The target is a gamma-glutamylcyclotransferase AIG2-like domain-containing protein.

Target sequence: MNKPEYLYHGTRKKLELLNPTQGVGYGVADNERGVYAVSDRELAIPFAISYRPLGDGAIFSVETSKRPPQIVLKDTDVDWNQVGYVYKVSSETFEQIDSEQWLSRVPVKPLEAEEIKPESYRGWIVYKSEI

Starting nanobody, numbered sequentially along the chain: QLQLVESGGGLVQAGGSLRLSCTASGRSRRMGWFRQGPGKEREFVALIRVFDGKTYYADSVKGRFTISRDNAKNTLYLQMNSLKSEDTAVYYCAAQETLSPDGLLMDYWGKGTRVTVSS

Predicted starting complex, target first:
Amino acid sequence: MNKPEYLYHGTRKKLELLNPTQGVGYGVADNERGVYAVSDRELAIPFAISYRPLGDGAIFSVETSKRPPQIVLKDTDVDWNQVGYVYKVSSETFEQIDSEQWLSRVPVKPLEAEEIKPESYRGWIVYKSEI
Amino acid sequence: QLQLVESGGGLVQAGGSLRLSCTASGRSRRMGWFRQGPGKEREFVALIRVFDGKTYYADSVKGRFTISRDNAKNTLYLQMNSLKSEDTAVYYCAAQETLSPDGLLMDYWGKGTRVTVSS
């Protein structure tokens, strides 16, 4: 896969610099510290959407096999009053870690910022009550 | 949805070897092995990144265990060599299919296969 010139980073925070953060999980080494970005802007949007803190059994995940992407919620909900941001970044410091995701182990300065209003993406949300 | 079926567990003497298999009903982004010993919390053993085959191991198994995957069969393997009594555990196959803003969360888990290492 050819390296795109630009990638997109979705976040709930307004930032001037995107700093590497530790991944979250089972303490697995593949939760690498970094700035995560995607080559498809639409896939960055779900990461800009705020949701309630996850508890036991709660899920916020992104189904990437559909267009538009499907945001799957279980035992949680979107924080509809919180805006988020999609930052356009240079791909220069990024390495590809799957078909959609890229990782930079160094800080990245955004080239552009787009404000994301969750209400505009209500149609992307799927609520699941059980598996 | 994705189903994971482990096999290959059993009783083995210390110093021996065992190979675990896990068949997956679909594709995933990452697959791995976790284990839970008696009275212990579930712990990470090994992980493989499907995209490029990069592997990661817990310190306790490095040099003794090898994770691998057959892309054509969607089958994950764990070759366990130089087994020790502390390797006794139920071993779980796990897979990540979706993306999560909070990092790596395994979406699917097998029911586990028991490995008992006798002294």
């Amino acid at each position: 896969m050819n390296k795109p010139e630009y990638l997109y980073h979705g976040t709930r925070k307004k930032l001037e610099l995107l700093n590497p953060t530790q991944g979250v999980g089972y303490g697995v080494a593949d939760n690498e510290r970094g700035v995560y970005a995607v080559s498809d802007r639409e896939l960055a949007i779900p990461f800009a959407i705020s949701y309630r803190p996850l508890g036991d059994g709660a899920i916020f995940s992104v189904e990437t096999s559909k267009r538009p992407p499907q945001i799957v919620l279980k035992d949680t909900d979107v924080d509809w009053n919180q805006v988020g941001y999609v930052y356009k970044v240079s791909s220069e410091t990024f390495e590809q870690i799957d078909s959609e995701q890229w990782l930079s182990r160094v800080p990245v300065k955004p080239l552009e910022a787009e404000e994301i209003k969750p209400e505009s993406y209500r149609g992307w949300i799927v609520y699941k009550s059980e598996i | 949805q994705l189903q994971l079926v482990e096999s290959g567990g059993g009783l083995v003497q210390a110093g021996g070897s065992l190979r675990l298999s896990c068949t997956a009903s679909g594709r995933s982004r990452r697959m791995g092995w976790f284990r839970q010993g008696p009275g212990k919390e579930r712990e990470f053993v090994a992980l493989i990144r499907v995209f490029d085959g990069k592997t990661y191991y817990a310190d306790s198994v490095k040099g003794r265990f090898t994770i691998s995957r057959d892309n054509a069969k969607n089958t994950l393997y764990l070759q366990m060599n130089s087994l020790k009594s502390e390797d006794t555990a139920v071993y779980y196959c796990a897979a990540q299919e979706t993306l999560s803003p909070d990092g790596l969360l395994m979406d699917y888990w097998g029911k586990g296969t028991r490995v008992t290492v006798s002294s």

All structures and binding outcomes here are computed predictions, not measurements.

## Design 1: positions 47 and 101

After swapping L to W at position 47 and P to M at 101, the binder shows a predicted gain in affinity over the start. W47 lies against target N31 and E32, where leucine met D30. M101 keeps target F47 but trades Y51 and F60 for Y36, V38 and A44, a largely hydrophobic patch that plausibly suits flexible methionine. The pose shifts, and both swaps carry forward as the running best.

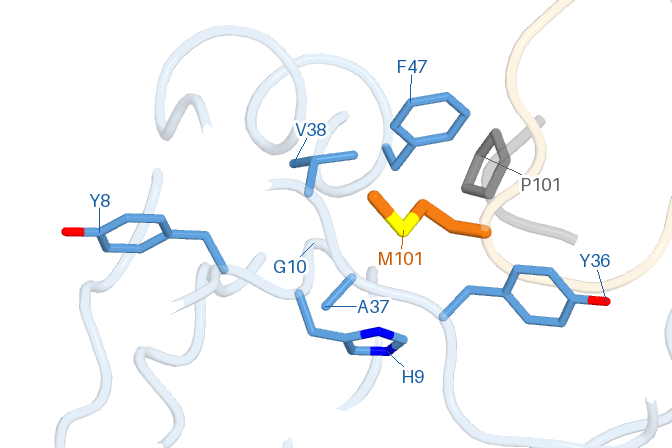
P to M at 101 near target Y36, V38 and F47, with the old side chain gray, the new orange and target residues blue. Dashes in these pictures mark polar contacts in a single prediction; the discussion ignores those that don't recur across predictions.

## Design 2: positions 52 and 102

The swaps are D to N at position 52 and D to G at 102, and the modelled hold is tighter. As the pose shifts, N52 begins to graze target Q96 and I97, while position 102 moves from brushing target T21 to brushing N31, Y36 and Q101. Shedding negative charge may help against this acidic site. Both swaps stay.

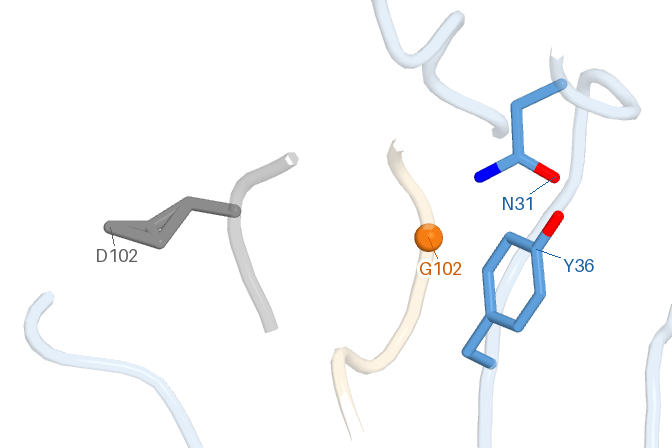
D to G at 102, with target N31 and Y36.

## Design 3: positions 50, 54, 55 and 97

With V to I at position 50, K to N at 54, T to S at 55 and E to R at 97, the nanobody is predicted to bind more tightly. N54 removes a positive charge near target R105, and S55 gains a backbone hydrogen bond to target N31. Positions 50 and 97 make no steady contact before or after. Binder R30 gains salt bridges to target D30 and E32, and binder R49 to target D98, suggesting better charge matching. This becomes the running best.

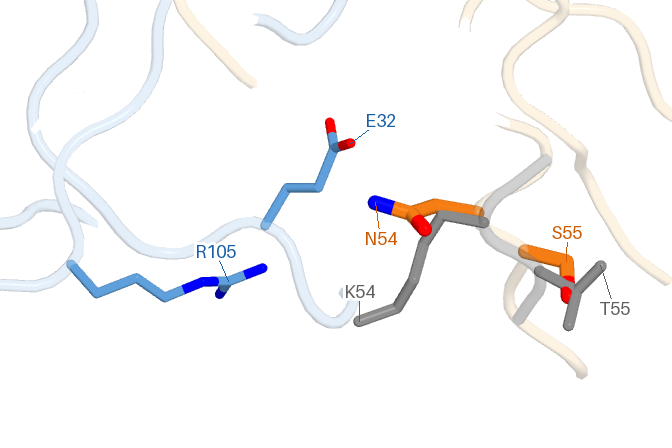
K to N at 54 and T to S at 55, with target E32 and R105.

## Design 4: positions 51 and 100

Against the running best, F to W at position 51 with S to F at 100 is expected to lose heavily on binding. W51 keeps target Q96 through D98 and adds S99. F100 meets target S61 but loses serine's backbone hydrogen bond to target Q101. The added bulk may drive the accompanying pose shift. Neither swap stays.

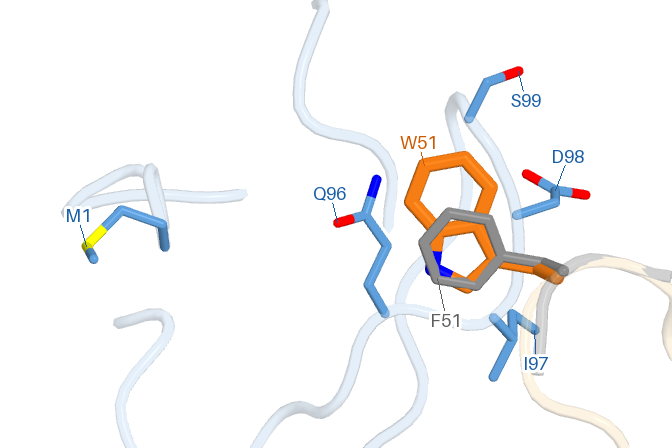
F to W at 51, with target Q96 through S99.

## Design 5: positions 52, 56, 99 and 102

There is reason to expect that N to S at position 52, Y to R at 56, L to Y at 99 and G to A at 102 make binding much weaker. The binder cannot be placed reliably, so its new contacts are unknown. Y56 had rested against target V28, D30 and N31, and L99 against target F47, T64 and Q101; disturbing either fit could be costly. The swaps are dropped.

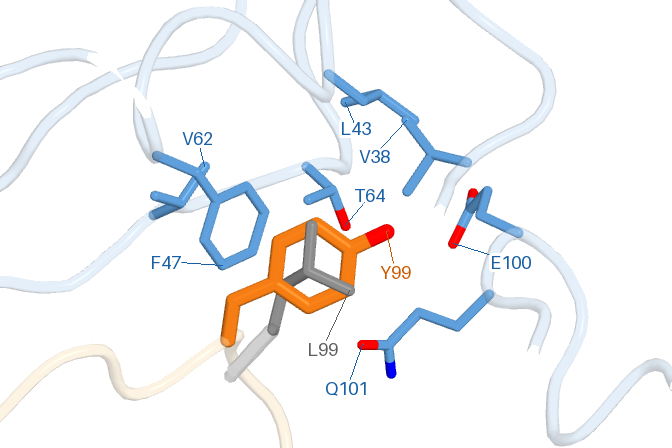
L to Y at 99, with target F47, T64 and Q101.

## Design 6: positions 47, 56, 101 and 105

After W to G at position 47, Y to H at 56, M to Y at 101 and L to N at 105, predicted affinity falls sharply. G47 and H56 let go of the target loop around D30, and position 105 stops grazing target Y26. Y101 adds target H9 and a hydrogen bond to target G10's backbone, apparently too little to offset the lost aromatic packing. The running best stands.

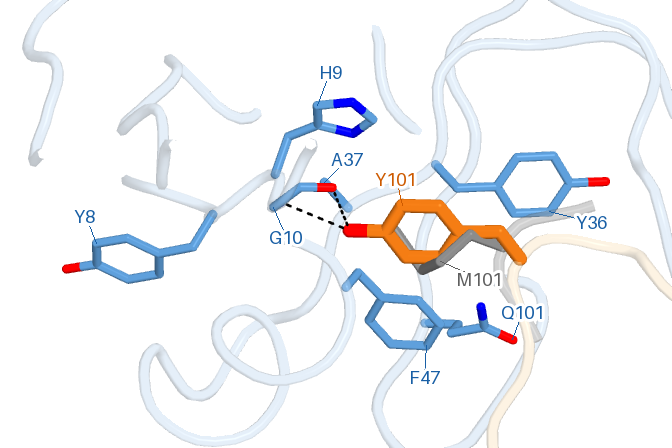
M to Y at 101, with target H9, G10, Y36 and F47.

## Design 7: positions 29 and 101

The swaps are R to Y at position 29 and M to K at 101, and the modelled hold is looser. Y29 still touches target T64, D98 and E100, but cannot form arginine's salt bridges. In a shifted pose, K101 leaves target Y36 and hydrogen-bonds to the backbone of target F47 and I49. Binder R30 also loses its salt bridges, so poorer charge pairing is a plausible cause. Neither swap is kept.

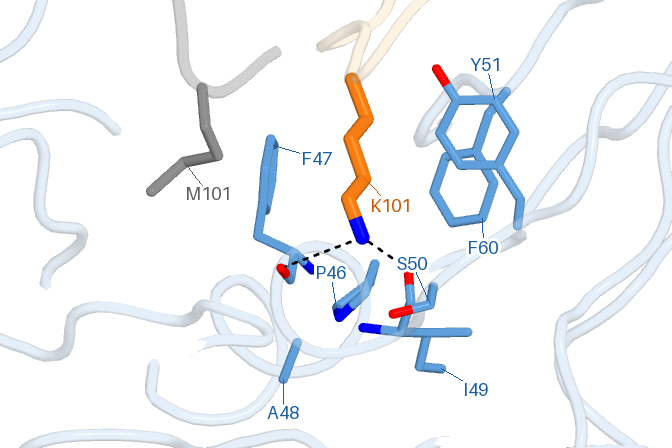
M to K at 101, with target F47, I49, Y51 and F60.

## Design 8: positions 30 and 100

Once R to Y at position 30 and S to N at 100 are introduced, the nanobody is predicted to be a far weaker binder. Y30 leans on target E32, where arginine formed salt bridges with D30 and E32. N100 only brushes target F47 and Q101, losing the backbone hydrogen bond. Neutral packing seems a poor substitute for these polar links. Both swaps are dropped.

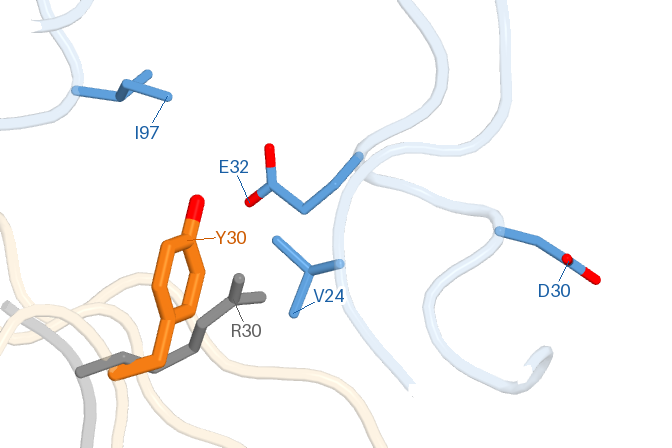
R to Y at 30, with target D30 and E32.

## Design 9: positions 47, 55, 101 and 102

Against the running best, W to L at position 47, S to T at 55, M to R at 101 and G to D at 102 lose badly on predicted binding. The pose shifts: L47 gives up target E32, T55 target N31, and R101 target Y36, though D102 hydrogen-bonds to target Y51. All but R101 restore starting residues, probably undoing earlier gains. None carries forward.

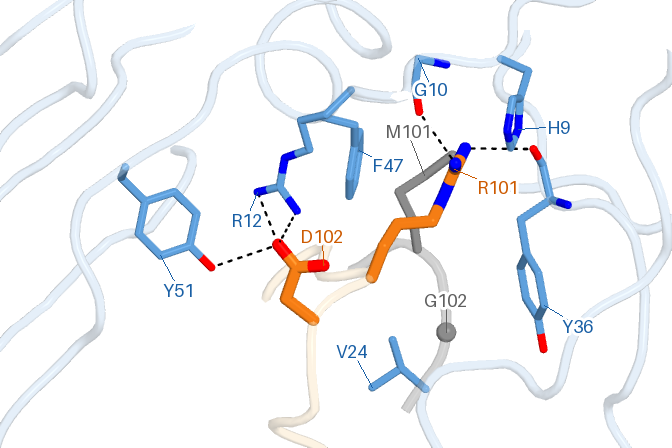
M to R at 101 and G to D at 102, with target Y36, F47 and Y51.

## Design 10: positions 49 and 100

R to S at position 49 with S to D at 100 is expected to weaken binding greatly. No dependable pose emerges. Serine cannot replace R49's salt bridges to target E32 and D98, and aspartate adds negative charge near an acidic surface, so either could contribute. The running best is unchanged.

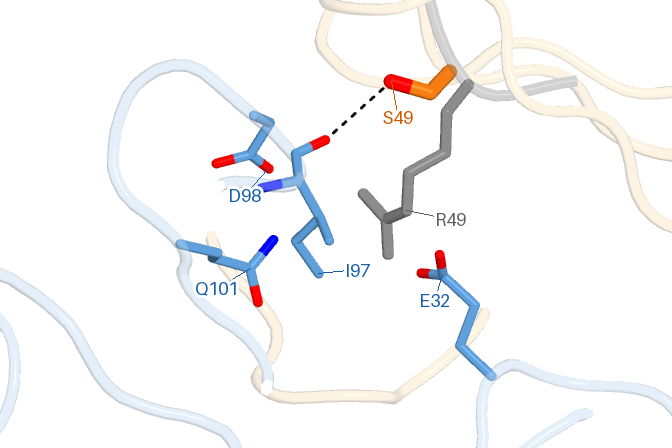
R to S at 49, with target E32, I97 and D98.

## Design 11: positions 49 and 101

After R to N at position 49 and M to Y at 101, the binder shows a large computed loss in affinity. N49 hydrogen-bonds to target E32 and the backbone of I97, but the salt bridges are gone. Y101 again reaches target H9 and G10. The missing charge may matter most, though tyrosine's own effect is not isolated. Both swaps are discarded.

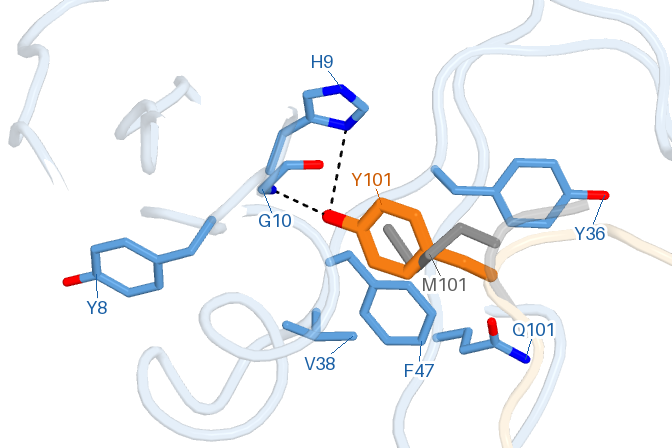
M to Y at 101, with target H9, G10, Y36 and Q101.

## Design 12: positions 51 and 56

The swaps are F to I at position 51 and Y to S at 56, and the predicted hold is much looser. I51 keeps target I97 and D98 while trading Q96 for M1. S56 merely skims target N31, probably too short to cover the loop as tyrosine did. Neither stays.

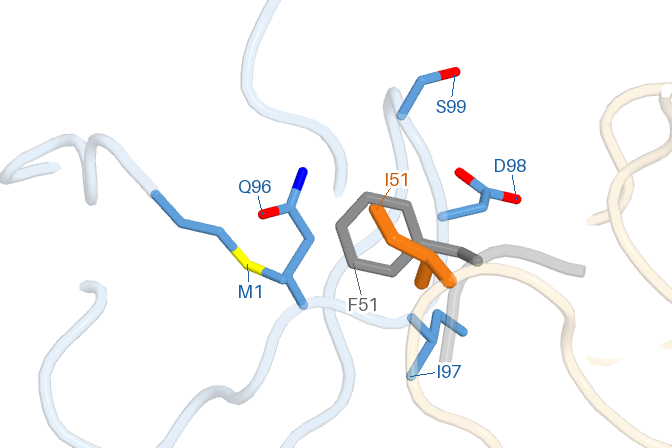
F to I at 51, with target M1, Q96, I97 and D98.

## Design 13: positions 30 and 102

With R to L at position 30 and G to Y at 102, the nanobody is modelled as a much weaker binder. L30 loses target D30 and E32 entirely. Y102 goes beyond glycine's light touch, meeting target F47 and hydrogen-bonding to target G10's backbone, but this seemingly cannot repay the lost salt bridges. The running best stands.

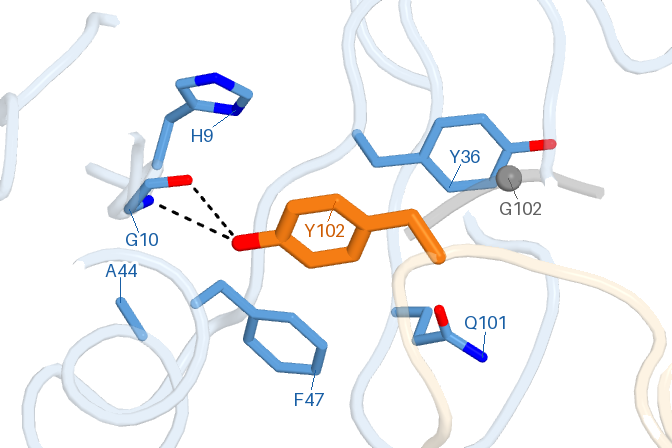
G to Y at 102, with target G10, Y36 and F47.

## Design 14: positions 47, 49, 51 and 103

Against the running best, W to P at position 47, R to F at 49, F to M at 51 and G to L at 103 are predicted to lose by a wide margin. Placement is too uncertain to read contacts. The swaps remove aromatic and charged groups that engaged the target around E32 and D98, and leucine may crowd target G23 through G25, which glycine skimmed. All are dropped.

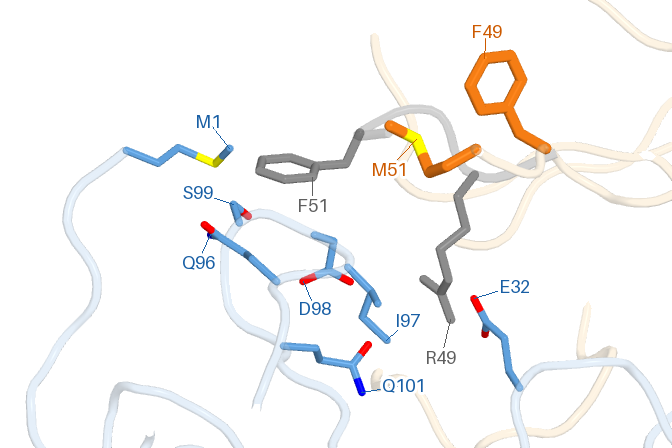
R to F at 49 and F to M at 51, with target E32, I97 and D98.

## Design 15: positions 52, 99, 104 and 105

There is reason to expect that N to S at position 52, L to K at 99, L to T at 104 and L to Y at 105 make binding far weaker. No reliable complex shows why. Charged lysine may be unwelcome beside target F47, and threonine may lose L104's fit against target G25 and Y26. None is kept.

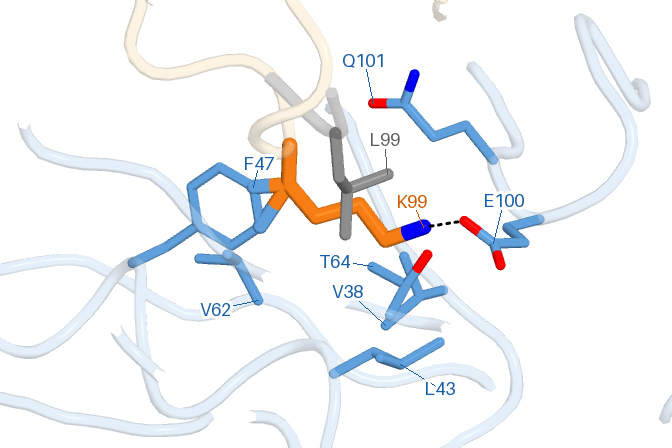
L to K at 99, with target L43, F47 and V62.

## Design 16: positions 29 and 106

After R to H at position 29 and M to E at 106, predicted affinity drops steeply. The pose is unresolved. Mostly neutral histidine is unlikely to keep R29's salt bridges to target D98 and E100, and glutamate probably suits target Y26 less well than methionine does. Neither carries forward.

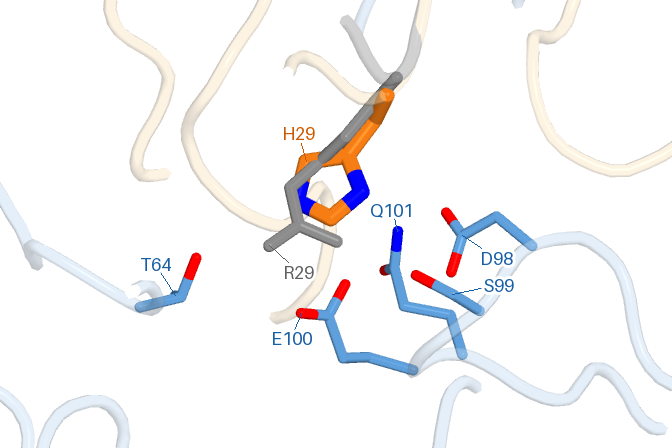
R to H at 29, with target T64, D98 and E100.

## Design 17: positions 56 and 99

The swaps are Y to N at position 56 and L to Q at 99, and the computed hold is far looser. N56 only grazes target N31, losing tyrosine's packing and its hydrogen bond to target A29's backbone. Q99 keeps leucine's partners and adds a backbone hydrogen bond with target V62. That points toward position 56, although a polar amide beside target F47 could also cost. Both swaps are dropped.

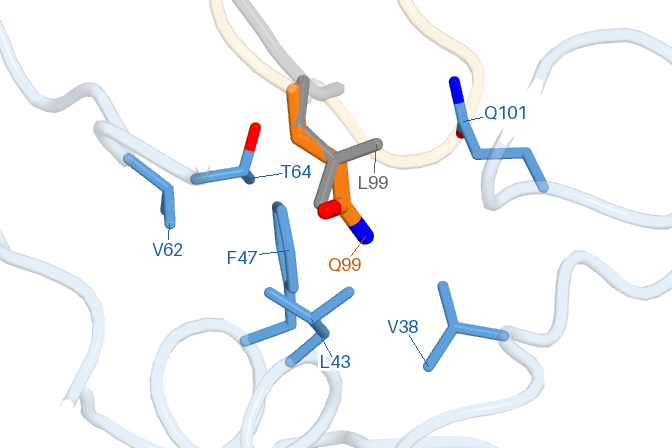
L to Q at 99, with target F47, V62, T64 and Q101.

## What the target wants

Design 3 is the overall best, with predicted binding far better than the start: QLQLVESGGGLVQAGGSLRLSCTASGRSRRMGWFRQGPGKEREFVAWIRIFNGNSYYADSVKGRFTISRDNAKNTLYLQMNSLKSEDTAVYYCAAQRTLSMGGLLMDYWGKGTRVTVSS

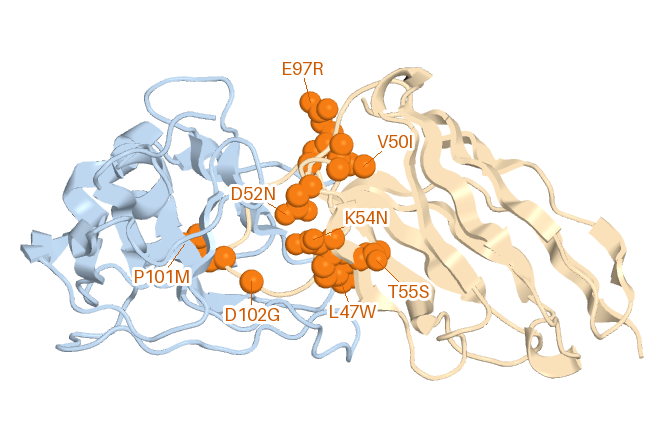
The final complex, with the target pale blue, the binder pale orange and side chains that differ from the start as orange spheres.

Every design combines swaps, so single-position preferences are inferences. The predictions favor arginines at binder positions 29, 30 and 49, paired with acidic target D30, E32, D98 and E100. They also favor aromatics alongside: binder W47 and Y56 on the target loop from V28 to E32, and binder F51 on target Q96 through D98.

Around target F47, the preference is for medium-sized hydrophobic side chains, binder L99 and M101, next to small, uncharged S100 and G102. Binder F34, L104, M106 and W109 give target Y26 a nonpolar surround.

The predictions argue against removing those arginines, shrinking the aromatics, adding acidic residues at the interface, or putting charged or bulky aromatic side chains at binder positions 99 through 102. New local contacts are no guarantee of a predicted gain, especially when salt bridges elsewhere come apart.